# Design review: a minibinder against a bacterial NifU N-terminal domain protein

Target, a bacterial NIF system FeS cluster assembly NifU N-terminal domain-containing protein: MDSKQMDSKQIDAKQMALYDPKLMKSYREAQHRGELENATFVSDVKNPSCGDHVIFAGIVQNGVLMTLKFSGDGSMLSQAFAERLCNHVIGKSVPEIMALGEVEAKNILEIELGPTRLKTVYWVLTVLQKGISNHA

Starting design, an 82-residue minibinder: MDRLKRRVLRLLRRVYERLRREYRRVKRRIDNGEDTPENRARLRELERLIRNIRELRRMIERPGPIDPREGREIIEGFRDLV

The predicted pose of the binder on its target:
């Protein structure tokens, strides 16, 4: 018999991971939340599945992402990941950022989440990549 | 302390107490002969969750109002656990 079936009220570690102190800290103490003047790109995309809304604005110089900010009306998960993504990608070249995939997104996140929540994380990465692919 | 913050802290205390009860239950199984890799893994998982809840409570207990999005999402996420 499946232990999940027998323990229907058992605490689900993956559900609690969404509120891991690391994610909460990224959300509360975000250093890259805000708008950016003179951005070389802006990516403003709503998540079609849930209506989550993350906006990235950044400055690319000589093929390198120099500055990045996020805004929008995103969930706590989306904003926490956006902050962690900013910390990871600032200083990297455009090709390096475009090469990021699901494995790298999970490493940046550092928290194990279920598949539905991970799709939100991957979507945030996609929003950034769409914007940066159109840089000057 | 605002009302949303008090509600969140009460919920986190109940989750913490629930986690500790579950920890003692698994520990007792191990002590009574069910010392399996699955039970050991669950015990380690519970230890981590207890530390995480303790740290989360400390973050929320810092002075100032709780962010409404943070408070609402925590309540929604833990409602079924207590």
């Amino acid at each position: 018999m499946d232990s999940k079936q027998m323990d229907s009220k058992q605490i689900d570690a993956k559900q609690m991971a969404l509120y891991d102190p690391k994610l909460m800290k990224s959300y509360r103490e975000a250093q890259h939340r805000g708008e950016l003047e003179n951005a070389t790109f802006v990516s403003d995309v709503k998540n079609p599945s849930c209506g989550d809304h993350v906006i990235f604005a950044g400055i690319v110089q000589n093929g390198v992402l120099m500055t990045l900010k996020f805004s929008g009306d995103g969930s706590m998960l989306s904003q926490a990941f956006a902050e962690r993504l900013c910390n990871h990608v600032i200083g990297k070249s455009v090709p390096e950022i475009m090469a990021l995939g699901e494995v790298e997104a999970k490493n940046i996140l550092e928290i194990e989440l279920g598949p539905t929540r991970l799709k939100t994380v991957y979507w945030v990465l996609t929003v950034l990549q769409k914007g940066i692919s159109n840089h000057a | 302390m605002d009302r949303l913050k008090r509600r969140v802290l009460r919920l986190l205390r109940r989750v913490y107490e629930r986690l500790r009860r579950e920890y003692r239950r698994v520990k007792r199984r191990i002590d009574n002969g069910e010392d399996t890799p699955e039970n050991r893994a669950r015990l380690r998982e519970l230890e981590r969750l207890i530390r995480n809840i303790r740290e989360l409570r400390r973050m929320i207990e810092r002075p100032g109002p709780i962010d409404p999005r943070e408070g609402r999402e925590i309540i929604e996420g833990f409602r079924d656990l207590v």

The site centers on the target's Lys9 to Arg28 and Asp73 to Gln79, where helices and loops mix hydrophobic side chains with charges and exposed backbone. All structures and outcomes here are computed predictions, not measurements. Each variant is compared with the parent sequence, the best design so far, which changes only where stated.

## 1. M59F

Met59, in the binder's second helix, lies against target Pro21, Met24, Lys25 and Arg28, with a backbone hydrogen bond to Arg28. The model predicts greatly impaired binding for M59F. No reliable complex emerges, perhaps because a rigid ring cannot follow this surface as methionine does.

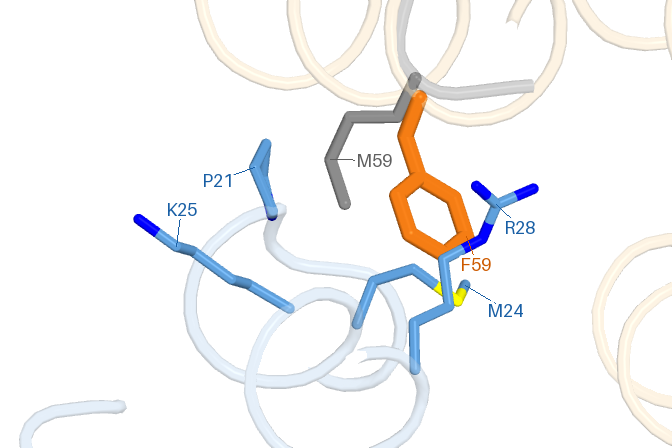
M59F, laid onto the parent's pose near Pro21, Met24, Lys25 and Arg28, with the old side chain gray, the new one orange and target residues blue. Throughout, dashed lines are the polar contacts of just the one model drawn; the discussion ignores those that don't recur across predictions.

## 2. M59Y

Tyrosine replaces the same methionine, which spans target Pro21 to Arg28. In predicted binding, M59Y is a step backward. Tyr59 touches only target Arg28, and binder Asn52 and Leu56 lose target Asp20 and Met24 respectively. Again, a ring seems to fit poorly.

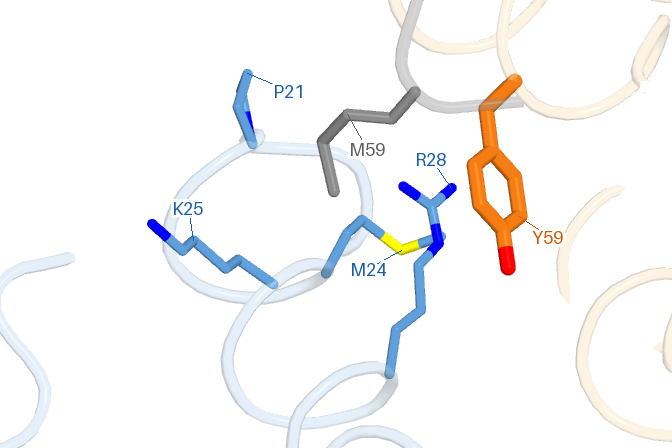
M59Y beside target Pro21, Met24, Lys25 and Arg28.

## 3. I60Y

Binder Ile60, next along the helix, only grazes target Arg28. After I60Y, the binder is expected to lose affinity. Tyr60 merely brushes target Met24 and Arg28, while binder Met59 loses its backbone hydrogen bond. The substitution may disturb local packing for little return.

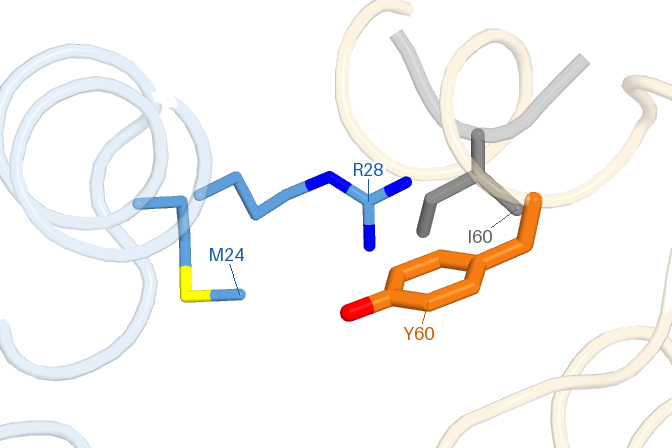
I60Y beside target Met24 and Arg28.

## 4. M59R

Arginine is flexible like binder Met59, but brings charge to its contacts with target Pro21, Met24, Lys25 and Arg28. The short version for M59R: worse predicted binding. Arg59 keeps only target Arg28, which probably repels it. Flexibility alone appears insufficient.

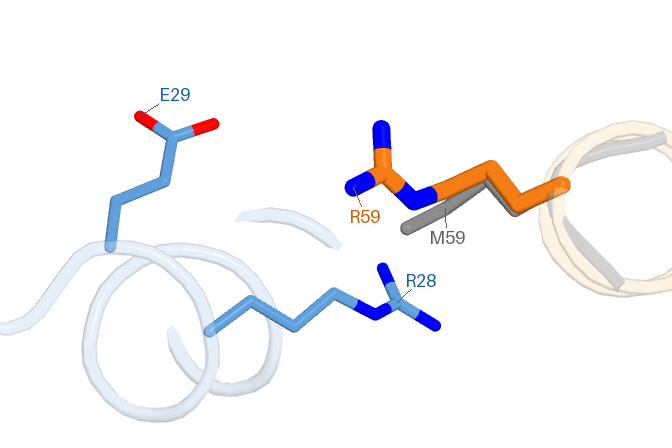
M59R near target Arg28 and Glu29, with the old binder laid onto the new pose.

## 5. G77E

Gly77, in the binder's third helix, makes a backbone hydrogen bond to target Gln15. The model predicts impaired binding for G77E. Glu77 reaches target Leu18 and Tyr19 and forms a salt bridge with Arg117, but the Gln15 bond disappears. Glycine may allow a closer approach that is worth more than these gains.

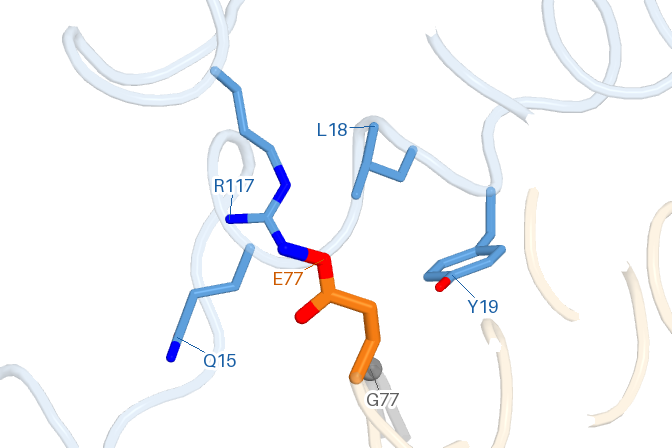
G77E among target Gln15, Leu18, Tyr19 and Arg117.

## 6. L49K

Leu49, in the binder's second helix, rests on target Ala13 and Met16. In predicted binding, L49K is a large step backward. The model finds no dependable pose, plausibly because burying a charge against this nonpolar patch is costly.

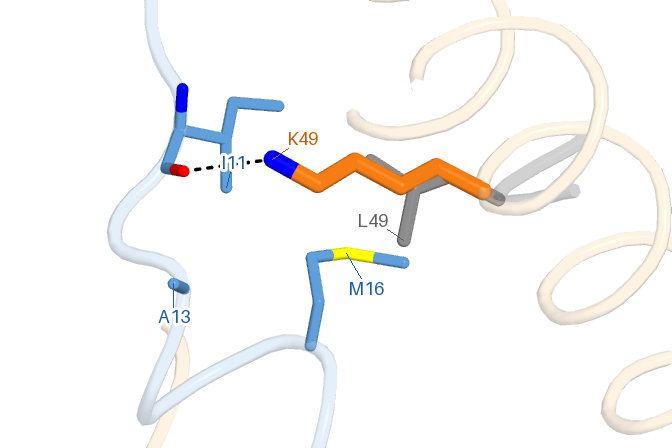
L49K near target Ile11, Ala13 and Met16.

## 7. I60Q

Glutamine puts a polar group where binder Ile60 skims target Arg28. After I60Q, a loss in affinity is predicted. Gln60 gains a hydrogen bond to that arginine, so the contacts do not explain the result. With tyrosine also disfavored, isoleucine may serve the binder's own packing.

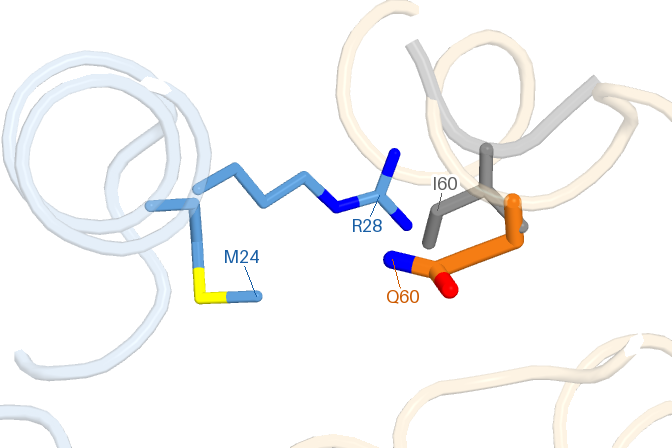
I60Q beside target Met24 and Arg28.

## 8. L56E

Leu56, in the binder's second helix, sits against target Met24. The short version for L56E: far worse predicted binding. No convincing complex forms, probably because a carboxylate gives up water here and gains little from methionine in exchange.

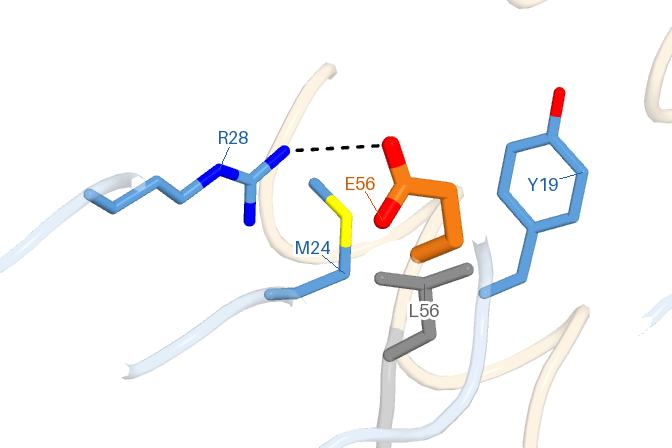
L56E near target Tyr19, Met24 and Arg28.

## 9. R69Q

Arg69, in the binder's third helix, contacts target Tyr27 and Ser75, forms a salt bridge with Asp73 and hydrogen-bonds to the Gly74 backbone. The model predicts essentially unaltered binding for R69Q. Gln69 keeps the Gly74 bond, touches target Met76 and hydrogen-bonds to Tyr27 and Gln79, which may offset the lost salt bridge.

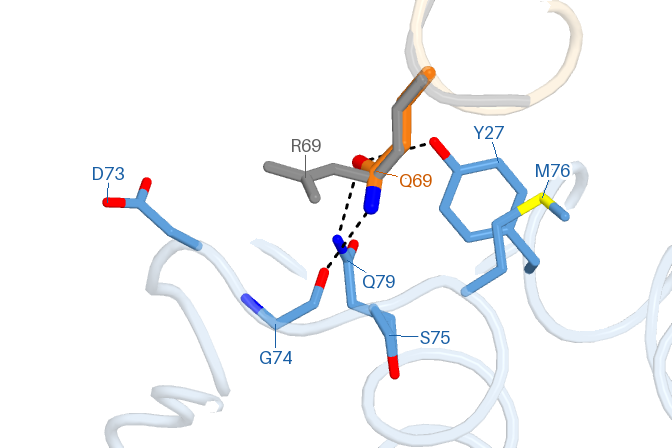
R69Q among target Tyr27, Asp73, Gly74, Ser75, Met76 and Gln79.

## 10. D67L

Asp67, in a binder loop, leans on target Tyr27 and hydrogen-bonds to it. In predicted binding, D67L is neither a clear gain nor a loss. Leu67 lies against target Tyr27 and Arg28, while binder Arg69 leaves Tyr27. Nonpolar contact apparently compensates for the hydrogen bond.

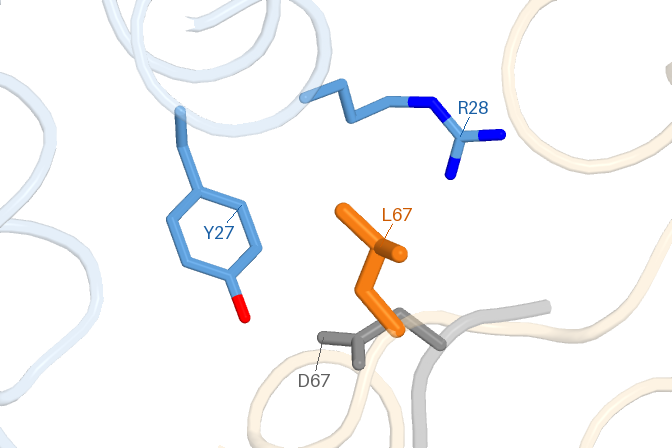
D67L beside target Tyr27 and Arg28.

## 11. E45T

Glu45, in the binder's second helix, contacts target Ala13. After E45T, the binder is expected to roughly match the parent sequence in affinity. The shorter Thr45 hardly reaches that alanine, suggesting the contact contributes little.

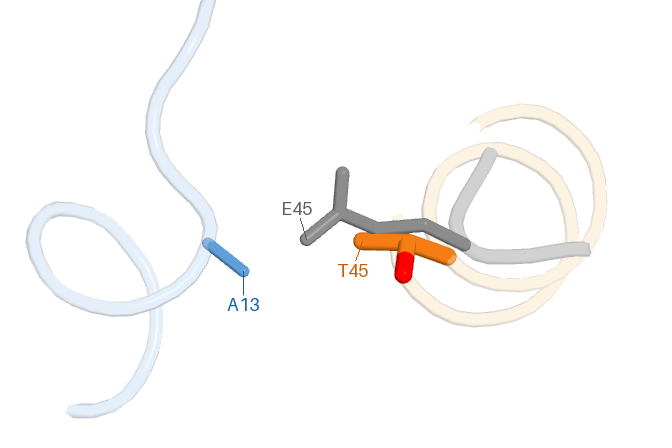
E45T beside target Ala13.

## 12. E73L

Glu73, in the binder's third helix, rests on target Met76 and hydrogen-bonds to its backbone, while its own backbone bonds to target Tyr19. The short version for E73L: much worse predicted binding. The pose becomes unreliable. Leucine's side chain cannot accept a hydrogen bond, so it may leave the Met76 backbone unsatisfied.

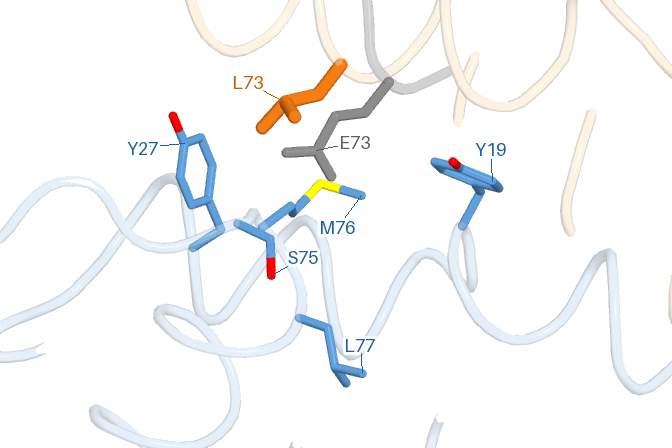
E73L near target Tyr19, Tyr27, Ser75, Met76 and Leu77.

## 13. E22Q

Glu22, in the binder's first helix, makes only glancing contact with target Gln10 and Ile11. The model predicts improved binding for E22Q. Gln22 lies against target Gln10 and hydrogen-bonds to the backbone of Lys9 and Ile11. The likely reason is that an amide can donate hydrogen bonds as well as accept them, unlike a carboxylate. E22Q is carried forward.

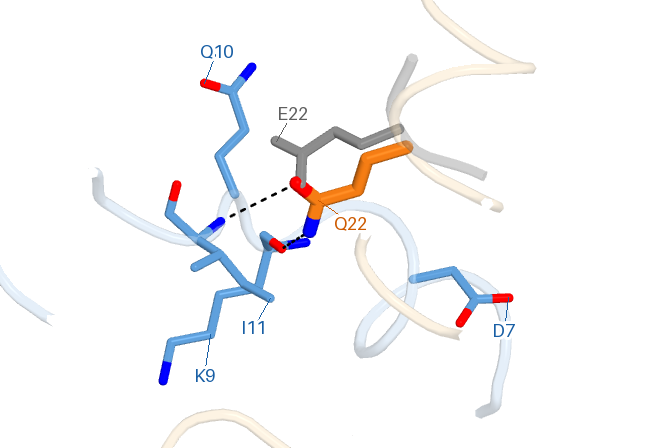
E22Q beside target Asp7, Lys9, Gln10 and Ile11.

## 14. E73N

In the new parent sequence, binder Glu73 contacts target Ser75 and Met76 and keeps its hydrogen bonds to Tyr19 and Met76. In predicted binding, E73N is a major setback. Asn73 retains only the backbone bond to Tyr19, and binder Asp67 and Arg69 stop packing against target Tyr27. Taken with E73L, this suggests the position needs both reach and a hydrogen-bond acceptor, perhaps a charged one.

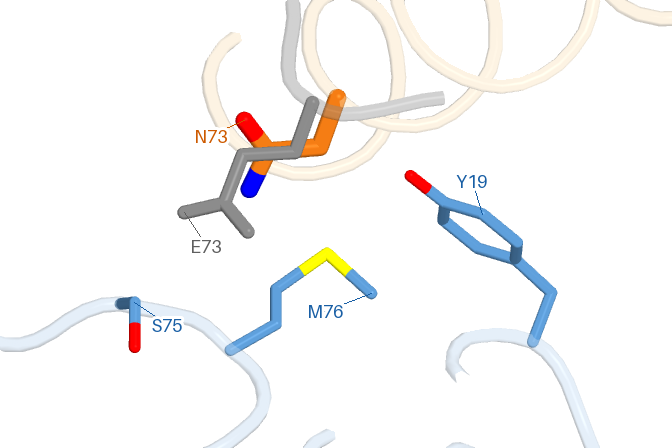
E73N near target Tyr19, Ser75 and Met76.

## 15. R18K

Arg18, in the binder's first helix, touches target Ile11 and hydrogen-bonds to the backbone of Met6 and Lys9. After R18K, predicted affinity stays about level. Lys18 keeps the Lys9 and Ile11 contacts, so the Met6 bond seems dispensable.

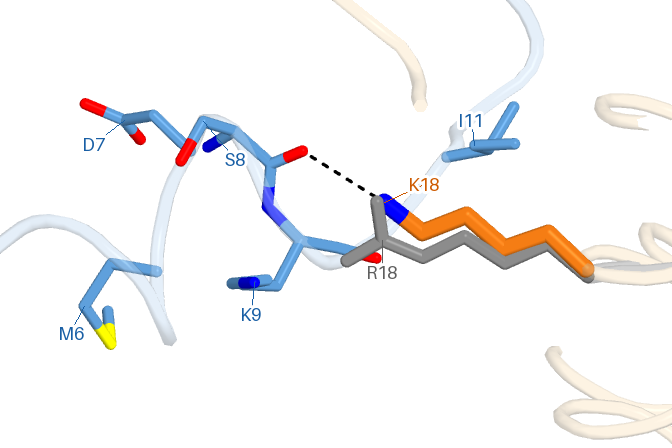
R18K beside target Met6, Asp7, Ser8, Lys9 and Ile11.

## 16. M59Y

This substitution returns with Gln22 in the binder, where Met59 still contacts target Pro21, Met24, Lys25 and Arg28. The short version for M59Y: far worse predicted binding. Tyr59 again touches only Arg28, and binder Arg62 loses its salt bridge with target Glu29. The ring's apparent mismatch persists in this background.

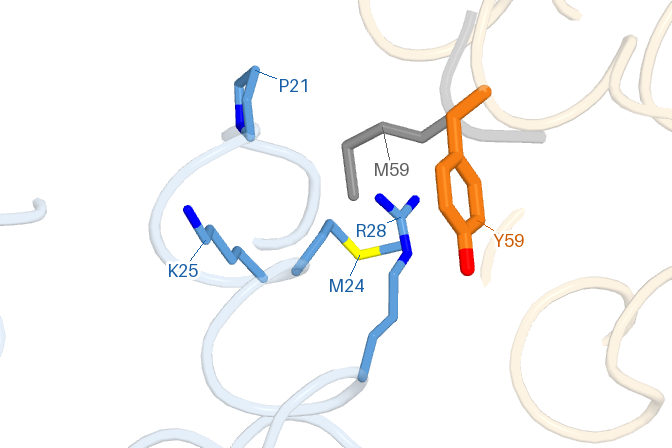
M59Y in the E22Q background, beside target Pro21, Met24, Lys25 and Arg28.

## 17. F78M

Phe78, in the binder's third helix, lies against target Met16 and Tyr19. The model predicts improved binding for F78M. Met78 keeps the same partners, and binder Ile74 gains contact with target Met24. A slimmer, flexible side chain may let the helix settle more snugly. F78M joins E22Q in the parent sequence.

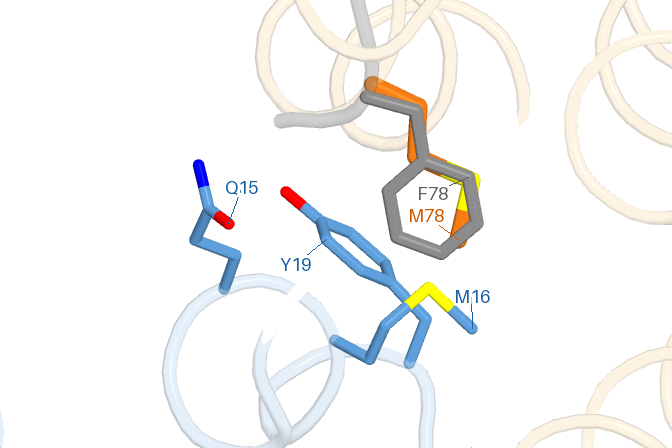
F78M beside target Gln15, Met16 and Tyr19.

## 18. I53Y

Ile53, in the binder's second helix, also touches target Met16. In predicted binding, I53Y is a step backward. Tyr53 keeps that contact, but binder Met78 loses it, and the salt bridge from binder Arg62 to target Glu29 breaks. The ring probably crowds a shared patch.

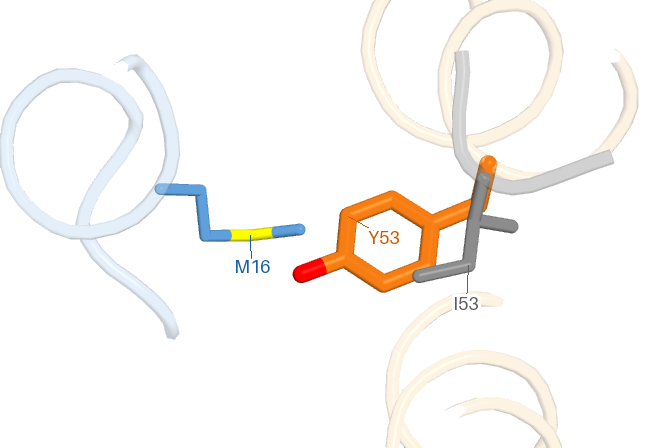
I53Y beside target Met16.

## 19. I74L

Ile74, in the binder's third helix, rests on target Tyr19 and Met24. After I74L, a gain in affinity is predicted. Leu74 trades target Met24 for Met76 and adds a backbone hydrogen bond to Tyr19. Binder Leu12 and Val15 now reach target Tyr19 and Met16 respectively, though some second-helix contacts are lost. Moving the side chain's branch outward may seat the helices better. I74L is carried forward.

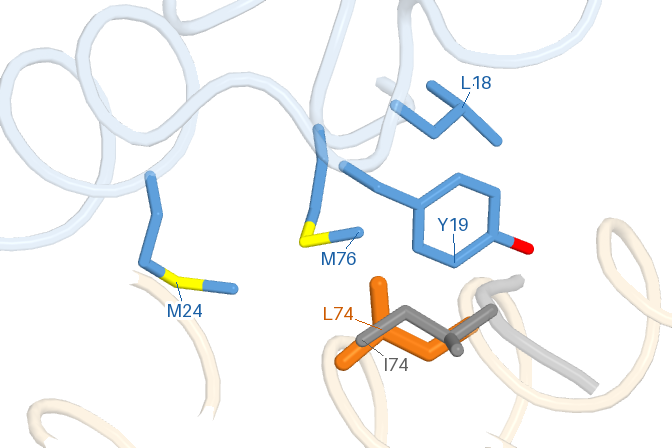
I74L among target Leu18, Tyr19, Met24 and Met76.

## The resulting design

The best design combines E22Q, F78M and I74L. It is predicted to bind far better than the starting design, with a confidently modelled interface.

Final sequence: MDRLKRRVLRLLRRVYERLRRQYRRVKRRIDNGEDTPENRARLRELERLIRNIRELRRMIERPGPIDPREGRELIEGMRDLV

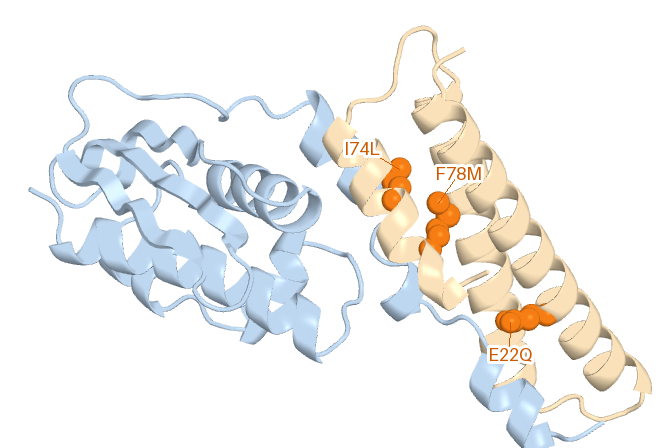
The final complex, with the target pale blue, the binder pale orange and the side chains that differ from the start as orange spheres.

## What this target wants

The predictions favor nonaromatic hydrophobic side chains over the target's Ala13, Met16, Tyr19, Pro21 and Met24. On the binder, these are leucine at 49, 56 and 74, isoleucine at 53, and methionine at 59 and 78.

They also favor polar groups that reach exposed target backbone: binder Gln22 for target Lys9 and Ile11, and binder Glu73 for target Met76. Binder positions 18, 45, 67 and 69 tolerate the substitutions tried, without a predicted gain.

The predictions argue against charge at binder positions 49, 56 and 59, rings at 53, 59 and 60, and leucine or asparagine at 73. Binder Ile60 and Gly77 are best kept on this evidence, since an added hydrogen bond or salt bridge there still comes with weaker predicted binding.